# Mutating an antibody against a bacterial endonuclease

The target is a bacterial endonuclease: MKEFIEKSNQAAAAYLNRRGYEIVEQPWEDDIDSPVSIVAQDEDALVFVSVAARRNSDSFPPEHVNQEELEGFAISWLKDNRDHADCAIRFDRIGLLLISPDRALIRHHVNAWGSCV

The starting antibody Fv, with each chain numbered sequentially: VH: QVQLVESGGGVVRPGRSLRLSCAASGFTISKSGMNWVRQAPGKGLEWVAYISTDGNYKYYRDSVKGRFTISRDDSKNTLYLQMNSLRTEDTAVYYCARYSPIAINEYEEFYGMGVWGLGTTVTVSS VL: DIVMTQSPLSLSVTPGEPASISCRSSQSLLVAKEYNILDWYLQKPGHSPQLLIYLASNRLSGVPDRFSGSGSGTEYTLKISRVEAEDVGVYYCMQSLQYPLTFGQGTKLEIK

Modelled complex:
């Protein structure tokens, strides 16, 4: 279970790198239960990314997010990282669905805040 | 200038071994899953084997399990297929193929084989 | 094993006319009600195969827009809206949902 979550977060980071994001921090490395798994830069935007994954299913993980929890994380993170305090802020959701032990389908919801109203 | 070049094919008798190599140029294989696909003379395409990006997952068609071993050496940018106990039905052109970095949805592998090698011929005959 | 069945196995087309190739799988290739794990390849005479379409309907960069893929579940179609001389070769569908990965038998496209 812990290995699955770690590999899923690693895959999400690799996906973001392939899409031209710069990985700033990976909070999941210090706290596997962090509501934000990845902090990344996408051009002018600082992006807080939540990651979820499923295996042995034909459905993606639930897409909804806890907005208060994510906002709380971002506020706390920005207090500790003041050189990013003036960036535009965005929240993204990445869902993974495994189709084999080493392959997954990925859904990336850019600006997931708007998706979960 | 993205290219895959296979080598190591030849004519051998049944029961012998060959080692195929697939050298990549213009890109590194370290971020991709890799396949071997073969084509018997006058026949269609037949998947042979796959190795994942990290080398931890290997899959083979049933007719080659136990006889063929796929491997990778990312430091040499090269994919290998060790073929033991060769049979006449293994006669084919062997292609290596990379999953493309297609920007849709992938876990550790890209869907589709976007880069193919030139092929190397293996003939197994008495 | 998932069996892939193509039809027709051979097709002769007048330049400028449409062509259509069918591929049927022995099991559904649809995942998450959205993704069909099926690719289309072209092998031109004397050449290695080349990817045309992935996930049933997505054209690889550089593939002309006269090629289109459609279908879902167990039935898939590759269409060429206006066949050109460079389109000659053998077309294969392939499923990558389950190992072993499996190809259709191939469809040979020729110009009349």
């Amino acid at each position: 279970m812990k290995e699955f979550i770690e590999k899923s977060n690693q895959a999400a980071a690799a996906y973001l790198n392939r899409r031209g994001y710069e990985i700033v921090e990976q909070p999941w490395e210090d706290d596997i239960d962090s509501p934000v798994s990845i902090v990344a830069q996408d051009e002018d935007a600082l992006v807080f990314v939540s990651v979820a994954a499923r295996r042995n299913s034909d459905s993606f993980p639930p897409e909804h997010v806890n907005q208060e929890e994510l906002e709380g994380f971002a506020i706390s993170w920005l207090k500790d990282n003041r050189d990013h305090a003036d960036c535009a802020i965005r929240f993204d959701r990445i869902g993974l669905l495994l189709i084999s032990p080493d392959r997954a389908l990925i859904r990336h919801h850019v600006n997931a805040w708007g998706s979960c109203v | 200038q993205v290219q895959l070049v296979e080598s190591g094919g030849g004519v051998v008798r049944p029961g012998r071994s060959l080692r195929l190599s697939c050298a990549a140029s213009g890109f590194t294989i370290s971020k991709s899953g890799m396949n071997w696909v073969r084509q018997a003379p006058g026949k269609g395409l037949e998947w042979v084997a796959y190795i994942s990006t990290d080398g931890n997952y290997k899959y083979y068609r049933d007719s080659v399990k136990g006889r063929f071993t796929i491997s990778r050496d990312d430091s040499k940018n090269t994919l290998y297929l060790q073929m033991n106990s060769l049979r006449t039905e293994d006669t084919a052109v062997y292609y290596c193929a990379r999953y493309s970095p297609i920007a849709i949805n992938e876990y550790e592998e890209f869907y589709g084989m976007g880069v193919w090698g030139l092929g190397t011929t293996v003939t197994v005959s008495s | 094993d998932i069996v892939m069945t193509q039809s027709p196995l051979s097709l002769s087309v007048t330049p400028g006319e449409p062509a259509s190739i069918s591929c049927r799988s022995s099991q559904s290739l649809l995942v998450a009600k959205e993704y069909n794990i099926l690719d289309w390849y072209l092998q031109k005479p004397g050449h290695s195969p080349q990817l045309l379409i992935y996930l049933a309907s997505n054209r690889l960069s550089g593939v002309p827009d006269r090629f289109s893929g459609s279908g879902s579940g167990t039935e898939y179609t590759l269409k060429i809206s206006r066949v050109e001389a460079e389109d000659v070769g053998v077309y294969y569908c392939m499923q990558s949902l389950q190992y072993p990965l499996t190809f259709g038998q191939g469809t040979k496209l020729e110009i009349k």

Every structure and binding outcome here comes from a computed prediction rather than a measurement.

## Heavy Asn105 to Val

Should heavy Asn105 to Val be a priority when choosing binders to make? There is no particular reason: predicted binding is about the same. Neither side chain keeps hold of the target from this CDR-H3 position. Heavy Tyr99 settles against target Arg103 without evident benefit, so the starting design remains the template, the best design so far.

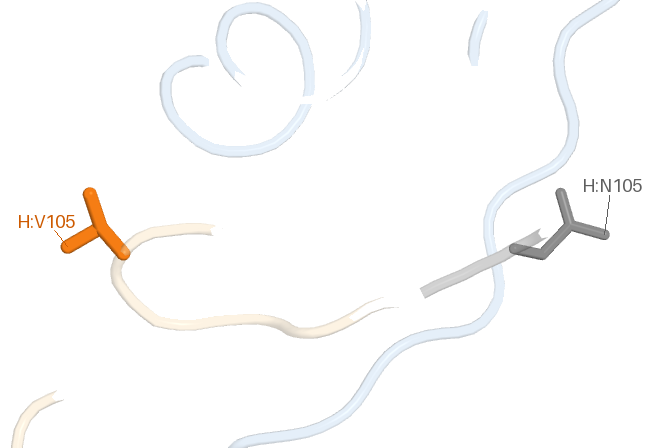
Heavy Asn105 to Val, with the old side chain gray and the new one orange; target residues, blue in other close-ups, are too distant to appear. The close-ups each come from a single predicted structure, whose polar contacts are dashed; the text counts only contacts that most of the models share.

## Heavy Tyr50 to Phe, Ile104 to Val and Tyr111 to His; light Ser96 to Gly

Are these mutations likely to make the antibody stickier? No, modelled binding hardly changes, and the template stays.

Without its hydroxyl, heavy Phe50 in CDR-H2 loses a hydrogen bond to target Asp102 and rests on target Pro101, while heavy Thr53 picks up bonds to that aspartate. In CDR-H3, two previously idle positions engage: Val104 grazes the target, and His111 gains a backbone hydrogen bond to target Arg103 and contact with Leu105. Light Gly96 keeps serine's backbone bond to the same arginine. Gains and losses may cancel.

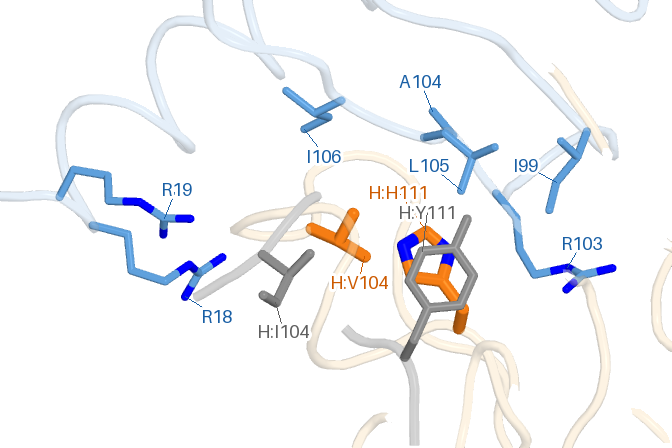
Heavy Tyr111 to His and Ile104 to Val, with target Arg18, Arg103, Leu105 and Ile106.

## Heavy Asp54 to Asn, Tyr59 to Trp and Ile104 to Leu; light Ile37 to Trp

Is this combination deleterious to binding? Yes, it is predicted to be severely so, and it is dropped.

In the template, the three heavy positions make little or no contact, while light Ile37 in CDR-L1 lies against target Leu105. Tryptophan may be too bulky there, but the candidate cannot be placed reliably on the target, and no single mutation can be blamed.

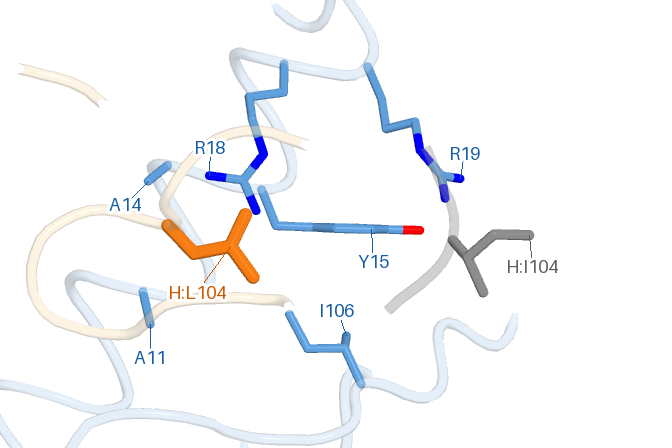
Heavy Ile104 to Leu, with target Tyr15, Arg18, Arg19 and Ile106.

## Heavy Tyr57 to His

Does heavy Tyr57 to His deserve priority? Not especially, as computed binding stays level. This CDR-H2 tyrosine leans on target Pro101 and Asp102. Histidine keeps only the proline contact, suggesting that the other is dispensable. The template is unchanged.

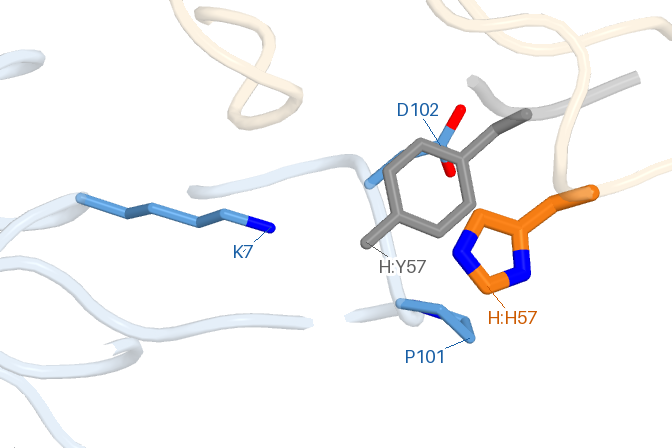
Heavy Tyr57 to His, with target Lys7, Pro101 and Asp102.

## Heavy Tyr107 to Phe and Tyr111 to Phe; light Glu34 to Tyr and Ile37 to Tyr

Is this aromatic set likely to grip the target better? No, it is predicted to be less sticky, and it is not kept.

In the template, heavy Tyr107 in CDR-H3 nestles among target Lys7, Ser8, Ala11, Leu98 and Asp102, while heavy Tyr111 has no lasting partner. The light mutations remove Glu34's salt bridge to target Arg107 and enlarge the side chain beside target Leu105. Either could hurt, but there is no trustworthy pose to separate the causes.

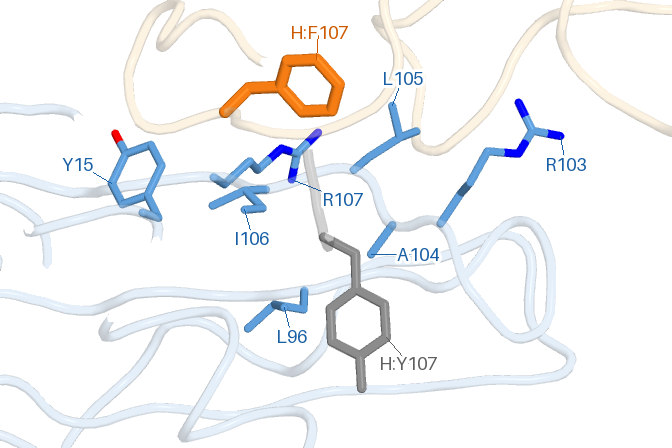
Heavy Tyr107 to Phe, with target Tyr15, Leu96 and Arg103 through Arg107.

## Heavy Tyr107 to Asn

Is heavy Tyr107 to Asn deleterious? No, it brings a large predicted advantage, and this candidate becomes the template.

The antibody shifts on the target. Position 107 gives up tyrosine's contacts to lie against target His108, in a strand, and the two backbones hydrogen-bond. Heavy Thr53 gains bonds to target Asp102, while light Val31 and Ile37 ease away from target Leu105.

A backbone bond does not require asparagine, so the benefit may be indirect: a small polar residue could let CDR-H3 align with the strand where a large ring favors another arrangement.

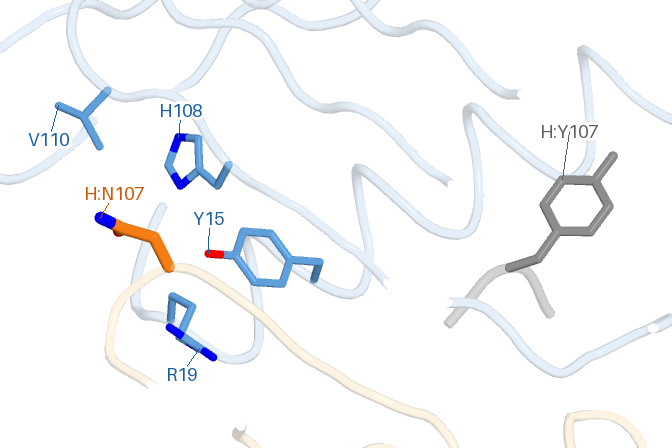
Heavy Tyr107 to Asn, with target Tyr15, Arg19, His108 and Val110.

## Heavy Tyr111 to Ala

Should heavy Tyr111 to Ala move up the queue? No, predicted binding falls steeply, so the template stands.

In the template's new pose, this CDR-H3 tyrosine hydrogen-bonds to target Arg18 and presses against Arg103. Alanine does neither. The antibody moves again, and heavy Asn105 and Glu106 lose their backbone bonds to target Arg19. The ring plausibly braces the loop, since aromatic faces pair well with arginine.

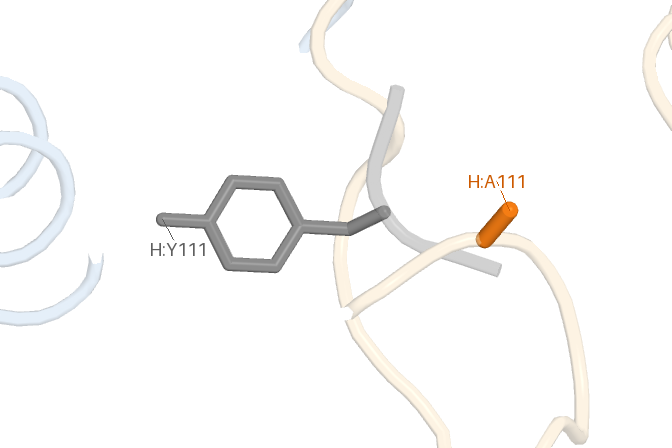
Heavy Tyr111 to Ala, with no target residue near enough to draw.

## Heavy Tyr57 to Glu

Is heavy Tyr57 to Glu likely to add stickiness? No, binding is expected to stay much the same, and the mutation is not carried forward.

Glutamate only brushes target Pro101, where tyrosine sits snugly. Elsewhere, light Ile37 meets target Ile99 and heavy Tyr111 slips off target Arg103. Together with the histidine result, this suggests a tolerant position.

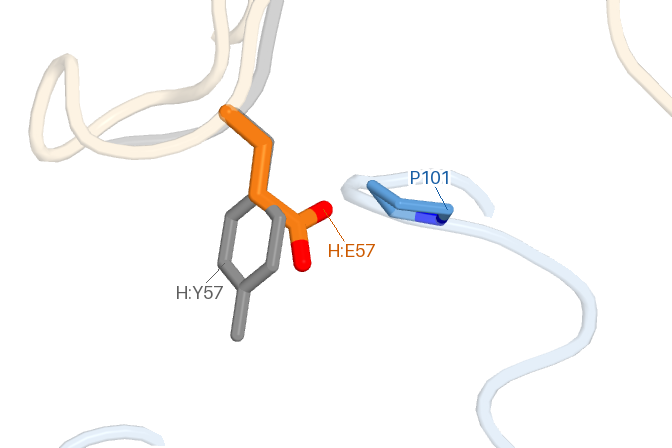
Heavy Tyr57 to Glu, with target Pro101.

## Light Ile37 to Tyr

Does light Ile37 to Tyr harm binding? Yes, the predicted loss is large, and the template keeps isoleucine.

Ile37 now only skims target Leu105, yet tyrosine leaves the complex without a dependable pose. Perhaps there is no room for a large ring, which would fit both earlier combinations with an aromatic residue here.

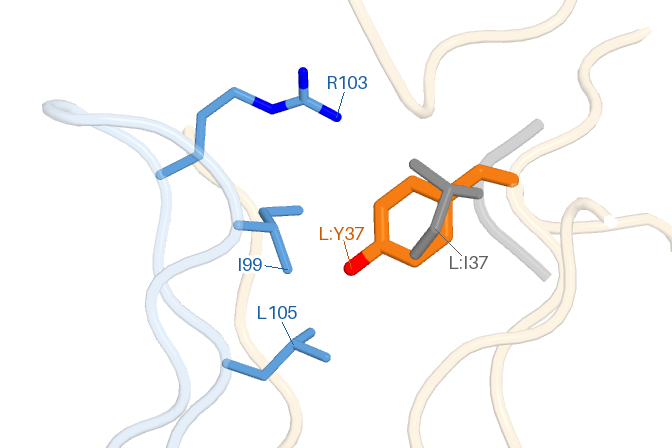
Light Ile37 to Tyr, with target Ile99, Arg103 and Leu105.

## Heavy Ile104 to Tyr

Is heavy Ile104 to Tyr worth prioritizing? No, computed binding drops sharply, and the candidate is set aside.

This CDR-H3 position trades a glancing contact with target Leu105 for one with Ile106, which explains little. The pose also changes, costing a hydrogen bond from heavy Thr53 to target Asp102 and the contact of heavy Pro101 with target Arg18. The added bulk may be displacing the loop.

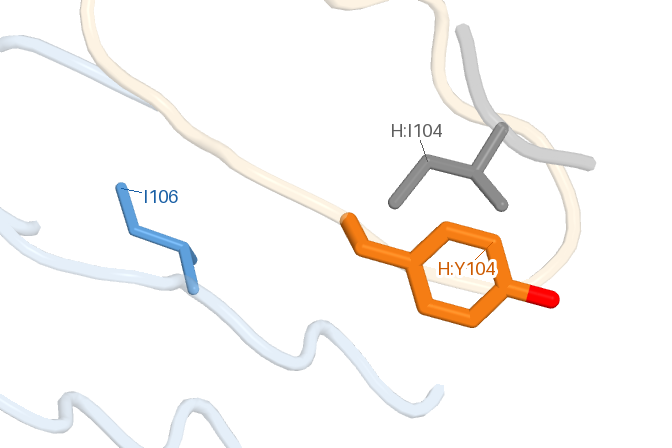
Heavy Ile104 to Tyr, with target Ile106.

## Heavy Tyr57 to Asp and Glu109 to Trp; light Leu55 to Tyr and Ser96 to Glu

Will these mutations make a stickier antibody? No, it is modelled as far less sticky, and the template holds.

Heavy Glu109 in CDR-H3 forms salt bridges with target Arg18 and Arg19, rests on Tyr15 and pairs with the backbone of Ile106. Tryptophan cannot replace its charge. Light Ser96 in CDR-L3 hydrogen-bonds to target Arg103, heavy Tyr57 contacts target Pro101, and light Leu55 in CDR-L2 just reaches target Leu105. Losing the salt bridges is a reasonable suspect, but the candidate's placement is uncertain and no mutation is isolated.

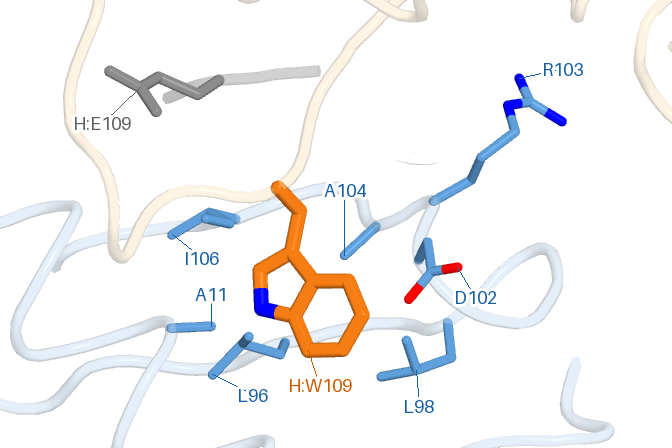
Heavy Glu109 to Trp, with target Ala11, Leu98, Arg103 and Ile106.

## Heavy Ser52 to Tyr

Is heavy Ser52 to Tyr deleterious? Yes, strongly so in the prediction, and serine stays.

This small CDR-H2 residue sits at the fringe of target Pro101 and Asp102. No convincing pose emerges with tyrosine. It may crowd that target loop, where neighboring heavy Thr53 makes its hydrogen bonds.

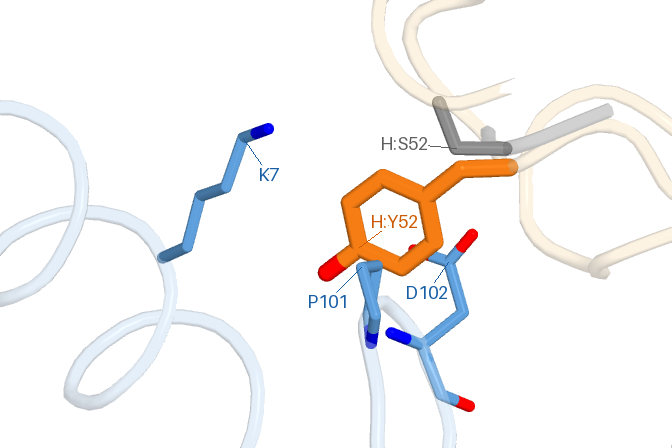
Heavy Ser52 to Tyr, with target Lys7, Pro101 and Asp102.

## Heavy Asn107 to Phe and Glu109 to Tyr; light Leu30 to Arg and Ser96 to Leu

Should this combination get priority? No, predicted binding is far weaker, and none of it is kept.

In a shifted pose, heavy Phe107 touches target Arg107 and His109 but lacks the backbone bond to His108. Heavy Tyr109 loses glutamate's salt bridges and strand pairing. Light Leu96 retains the backbone bond to target Arg103 but not serine's side-chain bond, and light position 30 in CDR-L1 loses a faint contact with target Asp58. Several losses probably contribute.

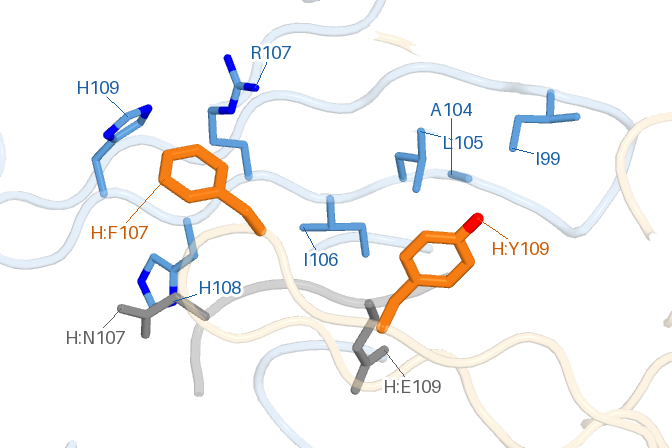
Heavy Glu109 to Tyr and Asn107 to Phe, with target Ile99 and Ala104 through His109.

## Heavy Tyr111 to Phe, Gly112 to Ala and Gly114 to Ala; light Lys33 to Asn

Is this set likely to make the antibody stickier? Yes, predicted binding improves, and the candidate becomes the template.

Heavy Phe111 gives up the hydrogen bond to target Arg18 but stays against Arg103, suggesting that the ring matters more than the hydroxyl. Heavy positions 112 and 114 in CDR-H3 and light position 33 in CDR-L1 make no persistent contact before or after. Replacing glycines may stiffen the loop, but the contacts do not explain the gain, and the credit belongs to the whole set.

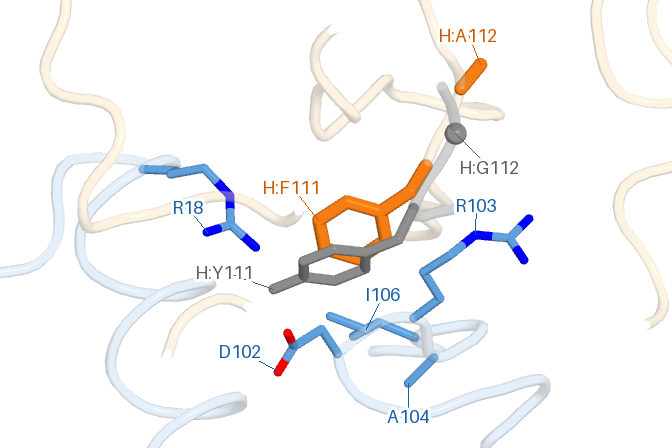
Heavy Tyr111 to Phe and Gly112 to Ala, with target Arg18, Asp102, Arg103 and Ile106.

## What this target wants from a binder

The best design, predicted to bind far better than the start, carries heavy Tyr107 to Asn, Tyr111 to Phe, Gly112 to Ala and Gly114 to Ala, plus light Lys33 to Asn: VH: QVQLVESGGGVVRPGRSLRLSCAASGFTISKSGMNWVRQAPGKGLEWVAYISTDGNYKYYRDSVKGRFTISRDDSKNTLYLQMNSLRTEDTAVYYCARYSPIAINENEEFFAMAVWGLGTTVTVSS VL: DIVMTQSPLSLSVTPGEPASISCRSSQSLLVANEYNILDWYLQKPGHSPQLLIYLASNRLSGVPDRFSGSGSGTEYTLKISRVEAEDVGVYYCMQSLQYPLTFGQGTKLEIK

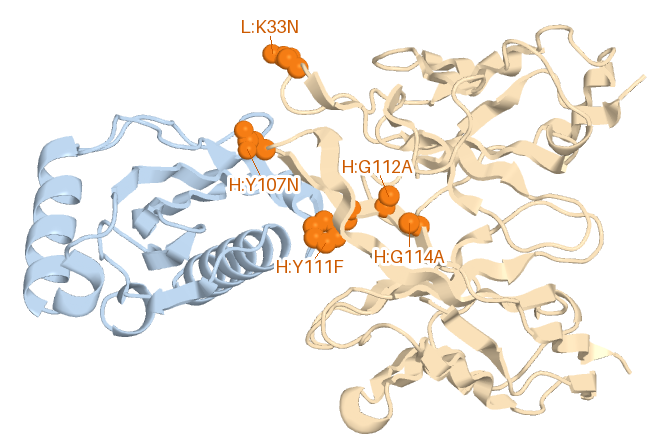
The final complex, with the target pale blue, the antibody pale orange and the mutated side chains as orange spheres.

The predictions favor a CDR-H3 that pairs its backbone with the target strand at Ile106 and His108 and offers acids to the nearby arginines. That means small, polar asparagine at heavy 107, glutamate at heavy 109 for target Arg18 and Arg19, and glutamate at heavy 108 for target Arg107. Aromatic rings at heavy 110 and 111 cover target Arg103, with the former also reaching Ile99 and Leu105.

Around this core, heavy Tyr50 and Thr53 hydrogen-bond to target Asp102, and heavy Asp54 pairs with target Lys7. Light Glu34 and Tyr35 engage target Arg107, light Ala32 meets target Asp58 and Phe60, and light Ser96 bonds to target Arg103. These supporting positions are never varied alone, so their preferences are less certain.

Heavy 57 appears to tolerate change. The predictions disfavor large aromatic residues at heavy 52, 104 and 107 or light 37, trimming heavy 111 to alanine and, on the evidence of combinations only, replacing the acid at heavy 109. A residue that makes little contact does not necessarily have room to grow.